Substitutions in a nanobody against thioredoxin

The target is a bacterial thioredoxin: MSQVASVGEGNFETEVVQASEVVVVDFWAEWCSPCKMLSPVLDKVASRYEGKLKVVKCNIDENNDIAAKYAIYSIPNLVFFRDGQVVNQAVGYMGEAQLAAKVDEVLES

The starting nanobody, numbered sequentially along its chain, is: QVQLQESGGGLVQAGDSLRLSCTTSGSISSFIGVGWFRQAPGEEREFGASIFHGGTTIYADSVKGRFTISRDNAKNTVYLQMNSLKAEDTAVYYCAAQDLDGVVPNGDDPYWGQGTQVTVSS

Modelled complex:
């Protein structure tokens, strides 16, 4: 039941950089246990903020060049984009309340 | 408290090789990832390479093909092998890591080392 779409080399520009809403990109990998713990939290946030926030995920094992462009050295890594620019970032697992507070901060700035 | 210490910097000639080490005070297998960054005088800190717990390595375009990141878990050390060095590689090199303890310090505070100077003469 994941509602979070995957992005990579073929669609990152259109889905993230050119998006009209704020986008959060979840950089993750299959071997990353805290990334898997974050996934259901992101599903809830994606549903809660539908229309205001676009939530996508980017597998670093499959998208090395994108991970390099955004200097990903740790995961899970949530990178927030507005108008194609990074405006905020959060590294590591967090719960729904913490994530919602971070999202609200970004949307109000 | 995680401490990172870089070593292996020095003065070399263009075309030379150099290997940097980043030694951690804790078990390196407890980090999700370790990265190397560099900063030339008057410039912002620039990403170079990273290695992840799962073995994936990631390189900035400026160093891809010339630099290799690796690790030795038994020695709690991450290495950056730098080949075919150029004058534009002159910088202070820093390692950075984020641990796996499950508690995220609020956002953006990785552990950083003190840095090691690399100077490449032409």
């Amino acid at each position: 039941m994941s509602q979070v779409a995957s992005v990579g080399e073929g669609n990152f520009e259109t889905e993230v950089v050119q998006a009209s809403e704020v986008v959060v990109v979840d950089f993750w990998a299959e071997w990353c246990s805290p990334c898997k713990m974050l996934s259901p939290v992101l599903d809830k946030v994606a549903s809660r903020y539908e229309g205001k926030l676009k939530v996508v995920k980017c597998n670093i094992d499959e998208n090395n060049d994108i991970a390099a462009k955004y200097a990903i050295y740790s995961i899970p890594n949530l990178v927030f984009f507005r108008d194609g620019q990074v405006v905020n970032q959060a590294v590591g697992y967090m719960g729904e309340a913490q994530l919602a507070a971070k999202v609200d901060e970004v949307l109000e700035s | 408290q995680v401490q990172l210490q870089e070593s292996g910097g020095g003065l070399v000639q263009a075309g030379d090789s150099l290997r940097l080490s980043c030694t951690t005070s804790g078990s390196i297998s407890s980090f999700i990832g370790v990265g190397w960054f560099r900063q030339a005088p008057g410039e912002e800190r620039e990403f170079g390479a990273s290695i992840f717990h799962g073995g994936t390595t990631i390189y900035a375009d400026s160093v891809k093909g010339r630099f290799t990141i690796s690790r030795d878990n038994a020695k709690n050390t991450v290495y950056l092998q730098m080949n075919s060095l150029k004058a534009e590689d002159t910088a202070v090199y820093y390692c950075a890591a984020q641990d796996l303890d499950g508690v995220v310090p609020n956002g953006d505070d990785p552990y950083w080392g003190q840095g090691t100077q690399v100077t490449v003469s032409s």

All structures and binding outcomes here are computed predictions, and none comes from an experiment.

The first round changes the binder's Tyr59 to Phe, in CDR2, and the model says the interface stays about as strong. Either ring only grazes the target's Ala68, so the hydroxyl seems to contribute little. The starting design remains the parent sequence, on which the next substitution is made.

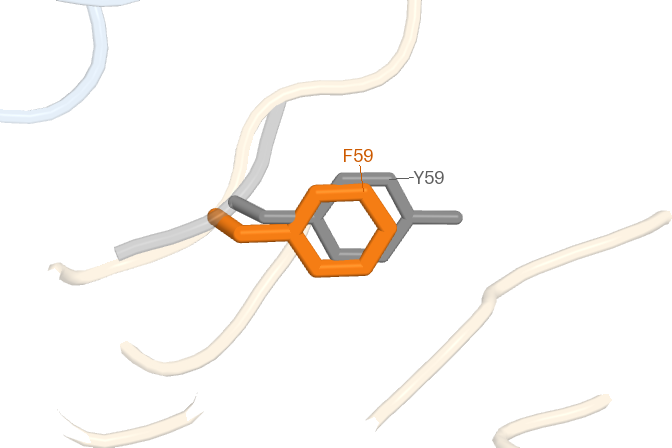
Tyr59 to Phe, with no target residue close enough to draw; close-ups show old side chains in gray, new ones in orange and target residues in blue. In every panel, a dashed line is a polar contact in that particular model; the description keeps to bonds found in a majority of the models.

The Gly33 to Asn variant, altered in CDR1, is expected to bind about as well as the parent sequence. Glycine skims the target's Tyr73, and asparagine skims Ser74 as well. The binder shifts, trading some contacts for others, and the substitution is not kept.

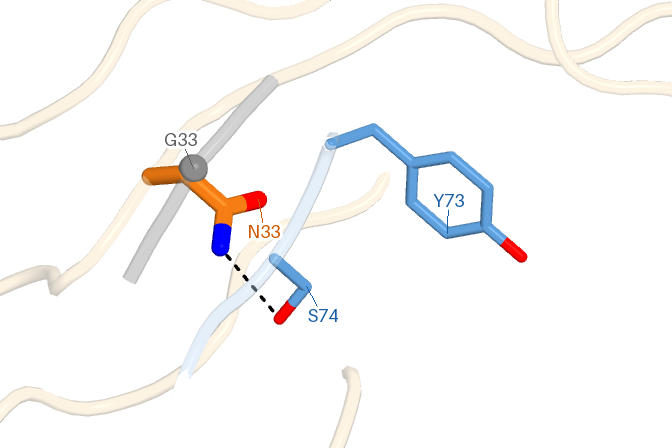
Gly33 to Asn beside the target's Tyr73 and Ser74.

With Phe52 to Val and His53 to Leu together in CDR2, the nanobody is predicted to associate less readily. Phe52 lies against the target's Trp31, Ile60 and the loop from Ile72 to Ile75, whereas valine reaches only Trp31 and Ile60. Leucine keeps histidine's contact with Trp31. Losing the ring is the likelier cause, although the pair is not separated, and both are dropped.

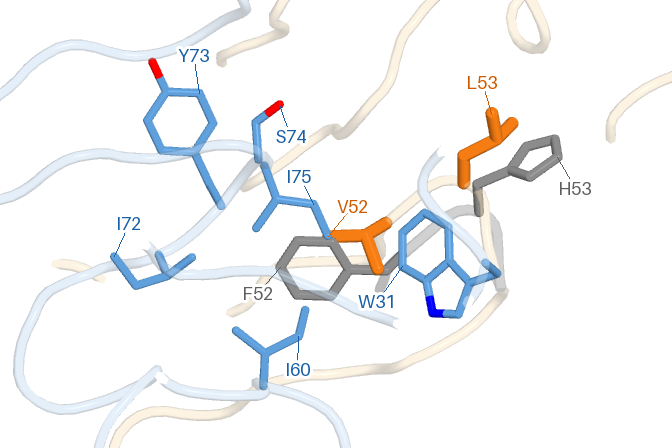
Phe52 to Val and His53 to Leu, with the target's Trp31, Ile60 and Ile72 to Ile75.

Asp108 to Gly, in CDR3, is expected to be neutral for binding. The aspartate has no stable contact, and glycine merely brushes the target's Val91. The parent sequence stands.

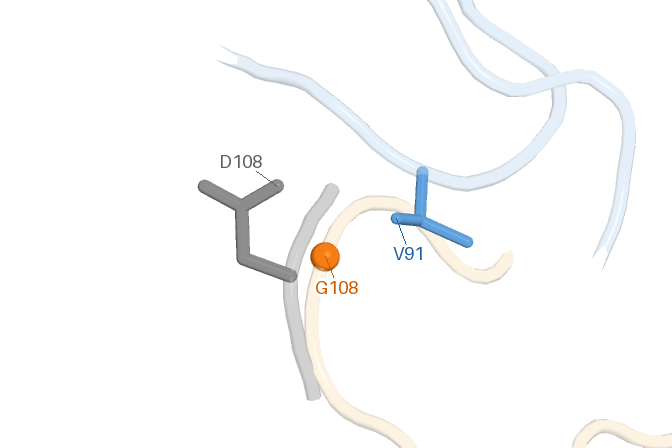
Asp108 to Gly near the target's Val91, with the old binder overlaid on the new pose.

When Ile32 to Met is introduced in CDR1, predicted binding improves. Isoleucine touches the target's Trp31, Ser74 and Ile75. Methionine gives up Ser74 but reaches Cys32 and Pro34, at thioredoxin's active site. Its longer, flexible chain probably fits this nonpolar surface better than a branched one. Met32 joins the parent sequence.

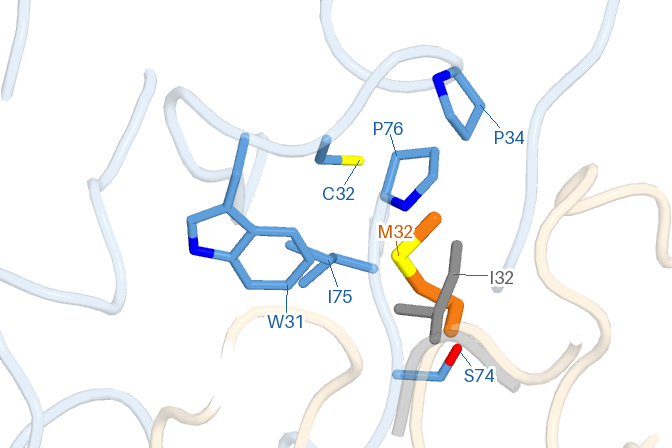
Ile32 to Met among the target's Trp31, Cys32, Pro34, Ser74, Ile75 and Pro76.

For Val104 to Gly, in CDR3, the model predicts a stronger interface. Valine only grazes the target's Val91 in this parent sequence, and glycine makes no lasting contact, so contacts do not explain the gain. Glycine may let the loop settle more comfortably, and it is carried forward.

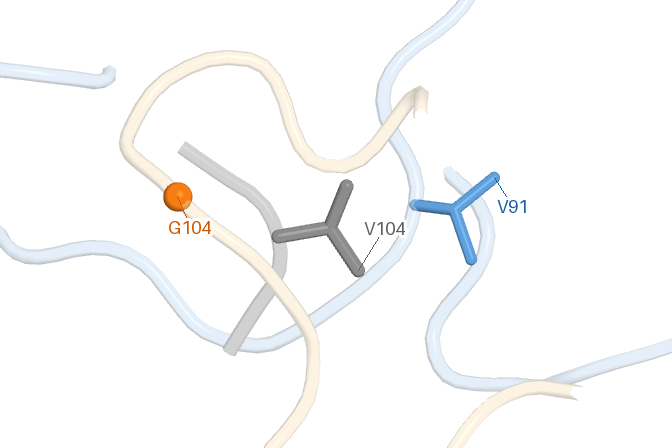
Val104 to Gly near the target's Val91.

The Gly54 to Tyr variant, in CDR2, is predicted to bind less avidly than the parent sequence. Tyrosine turns a glancing contact with the target's Trp31 into real packing, so an added contact is no guarantee of a gain. The loop may need glycine's backbone freedom, and Gly54 stays.

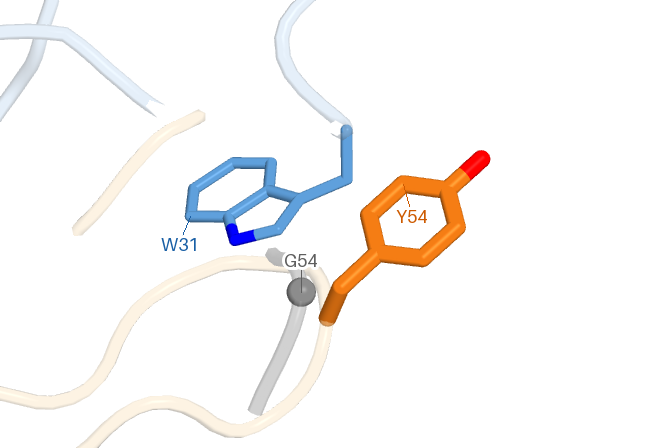
Gly54 to Tyr beside the target's Trp31.

Changing Thr56 to Ile, also in CDR2, gives a variant expected to associate less readily. Threonine donates a hydrogen bond to the target's Asp61. Isoleucine rests against Ile60 and Asp61 but has no hydroxyl, which presumably leaves the carboxylate short of a partner. Threonine is retained.

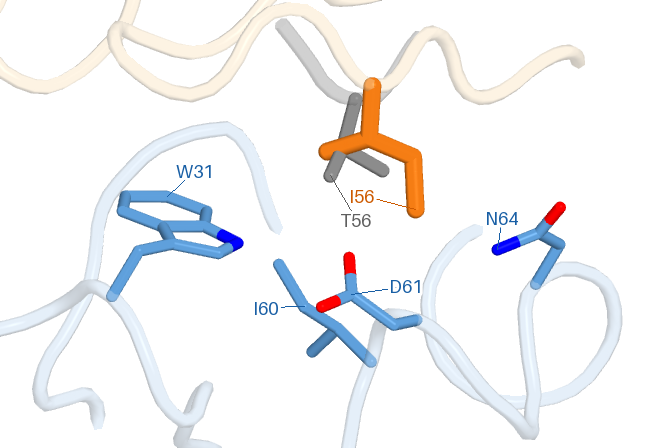
Thr56 to Ile with the target's Trp31, Ile60, Asp61 and Asn64.

Met32 to Ile, a reversion made with Gly104 now present, is predicted to be highly detrimental to binding. Isoleucine touches the target's Ser74 and Ile75 but loses methionine's hold on Trp31, Cys32 and Pro34. This agrees with the earlier round at this position, and Met32 stays.

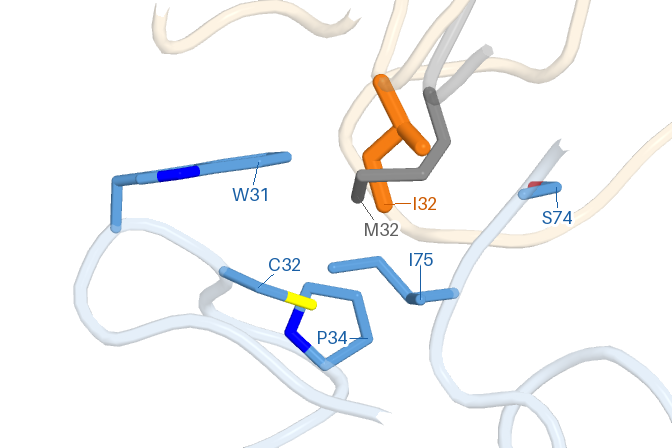
Met32 to Ile among the target's Trp31, Cys32, Pro34, Ser74 and Ile75.

When Gln98 to Glu and Gly102 to Trp enter the binder's CDR3 together, predicted binding declines. Glutamine lies against the target's Ser74 and Val91, and glutamate against Tyr73 and Ser74. Tryptophan covers Val91 and Gly92, where glycine only skimmed Gly92. Either the new charge or the new bulk could be responsible, and neither is kept.

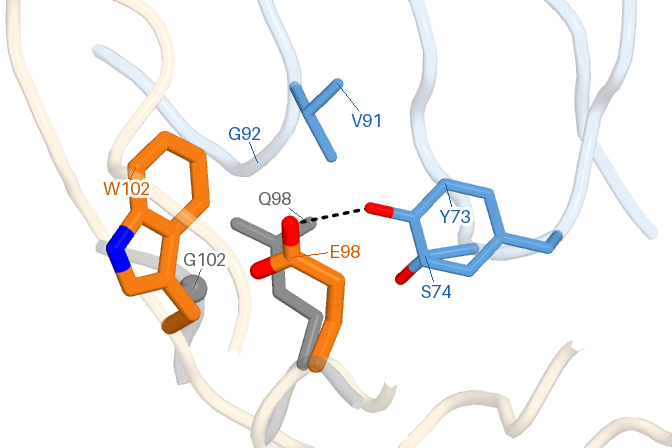
Gln98 to Glu and Gly102 to Trp, with the target's Tyr73, Ser74, Val91 and Gly92.

With Tyr59 to Leu, the modelled interface is about as strong as before. Leucine, like tyrosine, scarcely reaches the target's Ala68, suggesting that this position needs no aromatic ring. The parent sequence is unchanged.

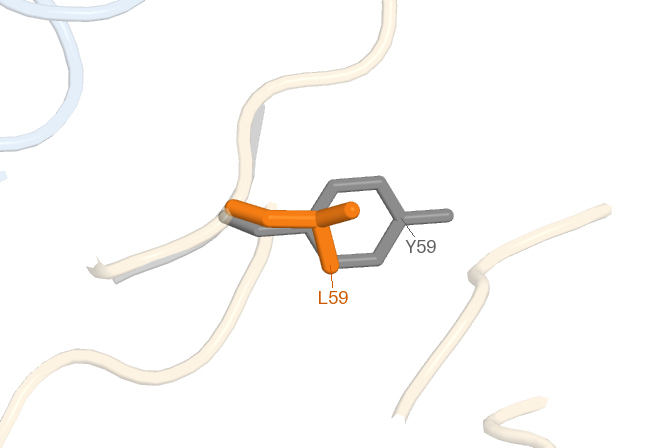
Tyr59 to Leu, with no target residue near enough to show.

The variant combining Ser50 to Lys and Thr57 to Val, in CDR2, is expected to bind far less avidly. Serine hydrogen-bonds to the backbone of the target's Ile72 and sits against Tyr73, while lysine bonds to the Tyr73 backbone instead. Valine loses threonine's faint contact with Asn64. The binder shifts, and its framework Phe37 leaves Tyr73. Lysine may be too long here, though the round does not isolate it. Both are discarded.

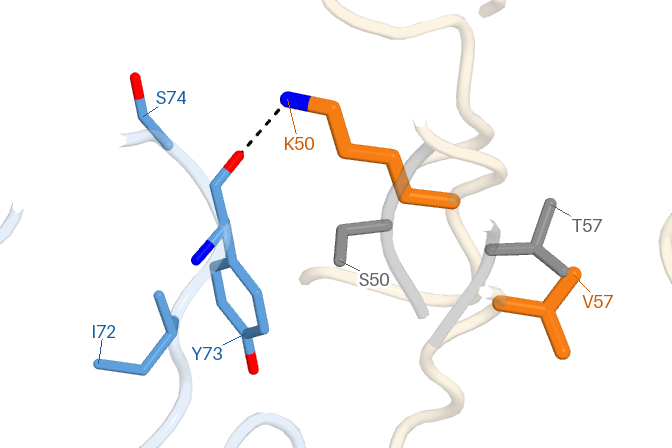
Ser50 to Lys and Thr57 to Val, with the target's Ile72, Tyr73 and Ser74.

After Ile58 to Asp, in CDR2, the nanobody is predicted to associate far less readily. Isoleucine rests on Ala67 and Ala68 in a target helix, whereas with aspartate the model cannot place the binder reliably. A charge against these methyl groups would probably shed water without gaining a partner. Ile58 stays.

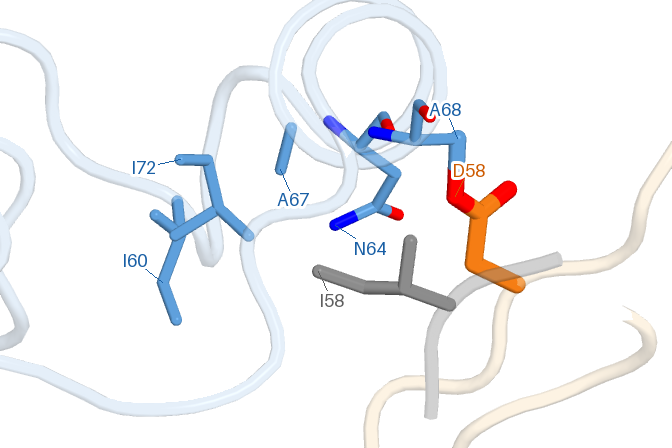
Ile58 to Asp with the target's Ile60, Asn64, Ala67, Ala68 and Ile72.

Phe52 to Tyr is expected to be detrimental to binding. Tyrosine keeps the target's Trp31, Ile60, Ile72 and Tyr73 but loses Ser74 and Ile75. It hydrogen-bonds to the Ile72 backbone, while the binder's Ser50 switches from that backbone to Tyr73's. Like valine, it covers less of the site than phenylalanine, which may explain the loss. Phe52 remains.

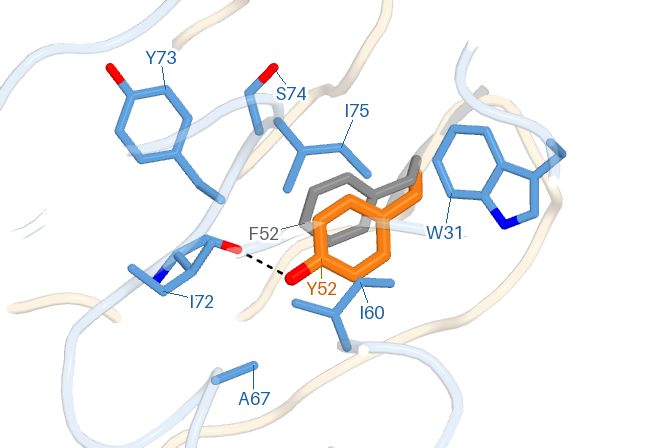
Phe52 to Tyr among the target's Trp31, Ile60, Ala67 and Ile72 to Ile75.

When Gly33 to Phe and Tyr59 to Lys are introduced together, predicted binding improves. Phenylalanine packs against the target's Tyr73 and Ser74, which glycine only brushed, while lysine stays as marginal to Ala68 as tyrosine was. The binder's Phe47 moves from Ala68 to Tyr73, and Met32 loses the target's Cys32 and Pro34. The new ring is the plausible source of the gain, but neither substitution is tested alone. Both enter the parent sequence.

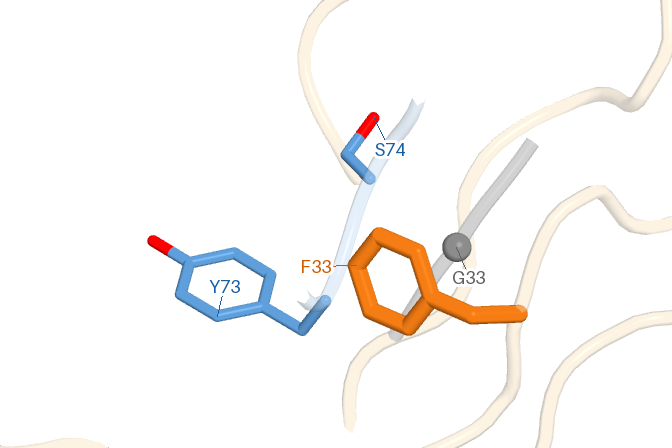
Gly33 to Phe beside the target's Tyr73 and Ser74.

For Thr56 to Trp with Pro105 to Tyr, the model predicts a much weaker interface. Tryptophan keeps a hydrogen bond to the target's Asp61 and contact with Asn64, but loses Ile60. Proline, in CDR3, lightly touches the target's Val91 to Met94 and Gln98, and tyrosine loses Val91 and Gly92. The binder's Phe52 also leaves Ile75, and Ile58 leaves Ala67. Bulk at either site may disturb the fit, and the pair is rejected.

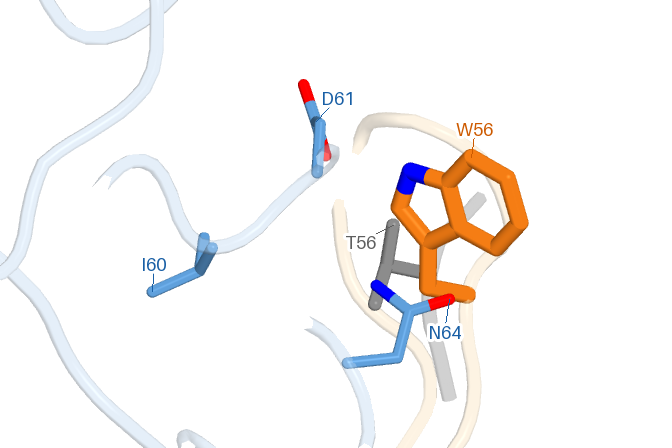
Thr56 to Trp with the target's Ile60, Asp61 and Asn64.

The variant with Phe33 to Ile and Pro105 to Ile is predicted to bind far less avidly. It removes the ring from the target's Tyr73 and Ser74 and the proline from beside Val91 to Met94, and no dependable pose emerges. Lost packing or a loosened CDR3 could be the cause. Neither substitution is kept.

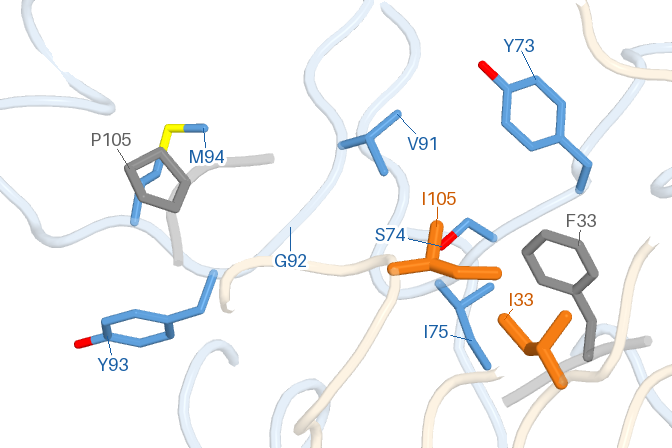
Phe33 to Ile and Pro105 to Ile, with the target's Tyr73 to Ile75 and Val91 to Met94.

The best design carries Ile32 to Met, Gly33 to Phe, Tyr59 to Lys and Val104 to Gly. It has a confidently modelled interface and is predicted to bind far better than the starting nanobody: QVQLQESGGGLVQAGDSLRLSCTTSGSISSFMFVGWFRQAPGEEREFGASIFHGGTTIKADSVKGRFTISRDNAKNTVYLQMNSLKAEDTAVYYCAAQDLDGVGPNGDDPYWGQGTQVTVSS

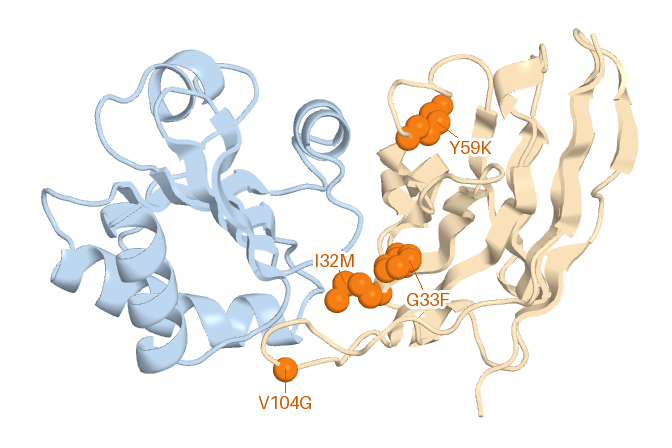
The final complex, with the target pale blue, the binder pale orange and side chains that differ from the start as orange spheres.

The predictions favor a binder that covers the target's Trp31 and the loop from Ile72 to Ile75 with nonpolar side chains. Phenylalanine at binder position 52 spans both, methionine at 32 bridges Trp31 and Ile75, and Phe33, Phe37 and Phe47 gather around Tyr73. Position 58 favors a hydrophobic residue against the target's Ala67 and Ala68, and position 56 a small hydrogen-bond donor facing Asp61. In CDR3, Gln98 hydrogen-bonds to the target's Ser74, while Gly104 and Asn106 pair backbone to backbone with Tyr93 and Val91. Positions 59 and 108 appear tolerant.

The predictions disfavor aspartate at binder position 58, tyrosine at 52 or 54, and isoleucine at 32 or 56. Replacing Ser50 or Pro105 also looks risky, although that evidence comes only from paired substitutions.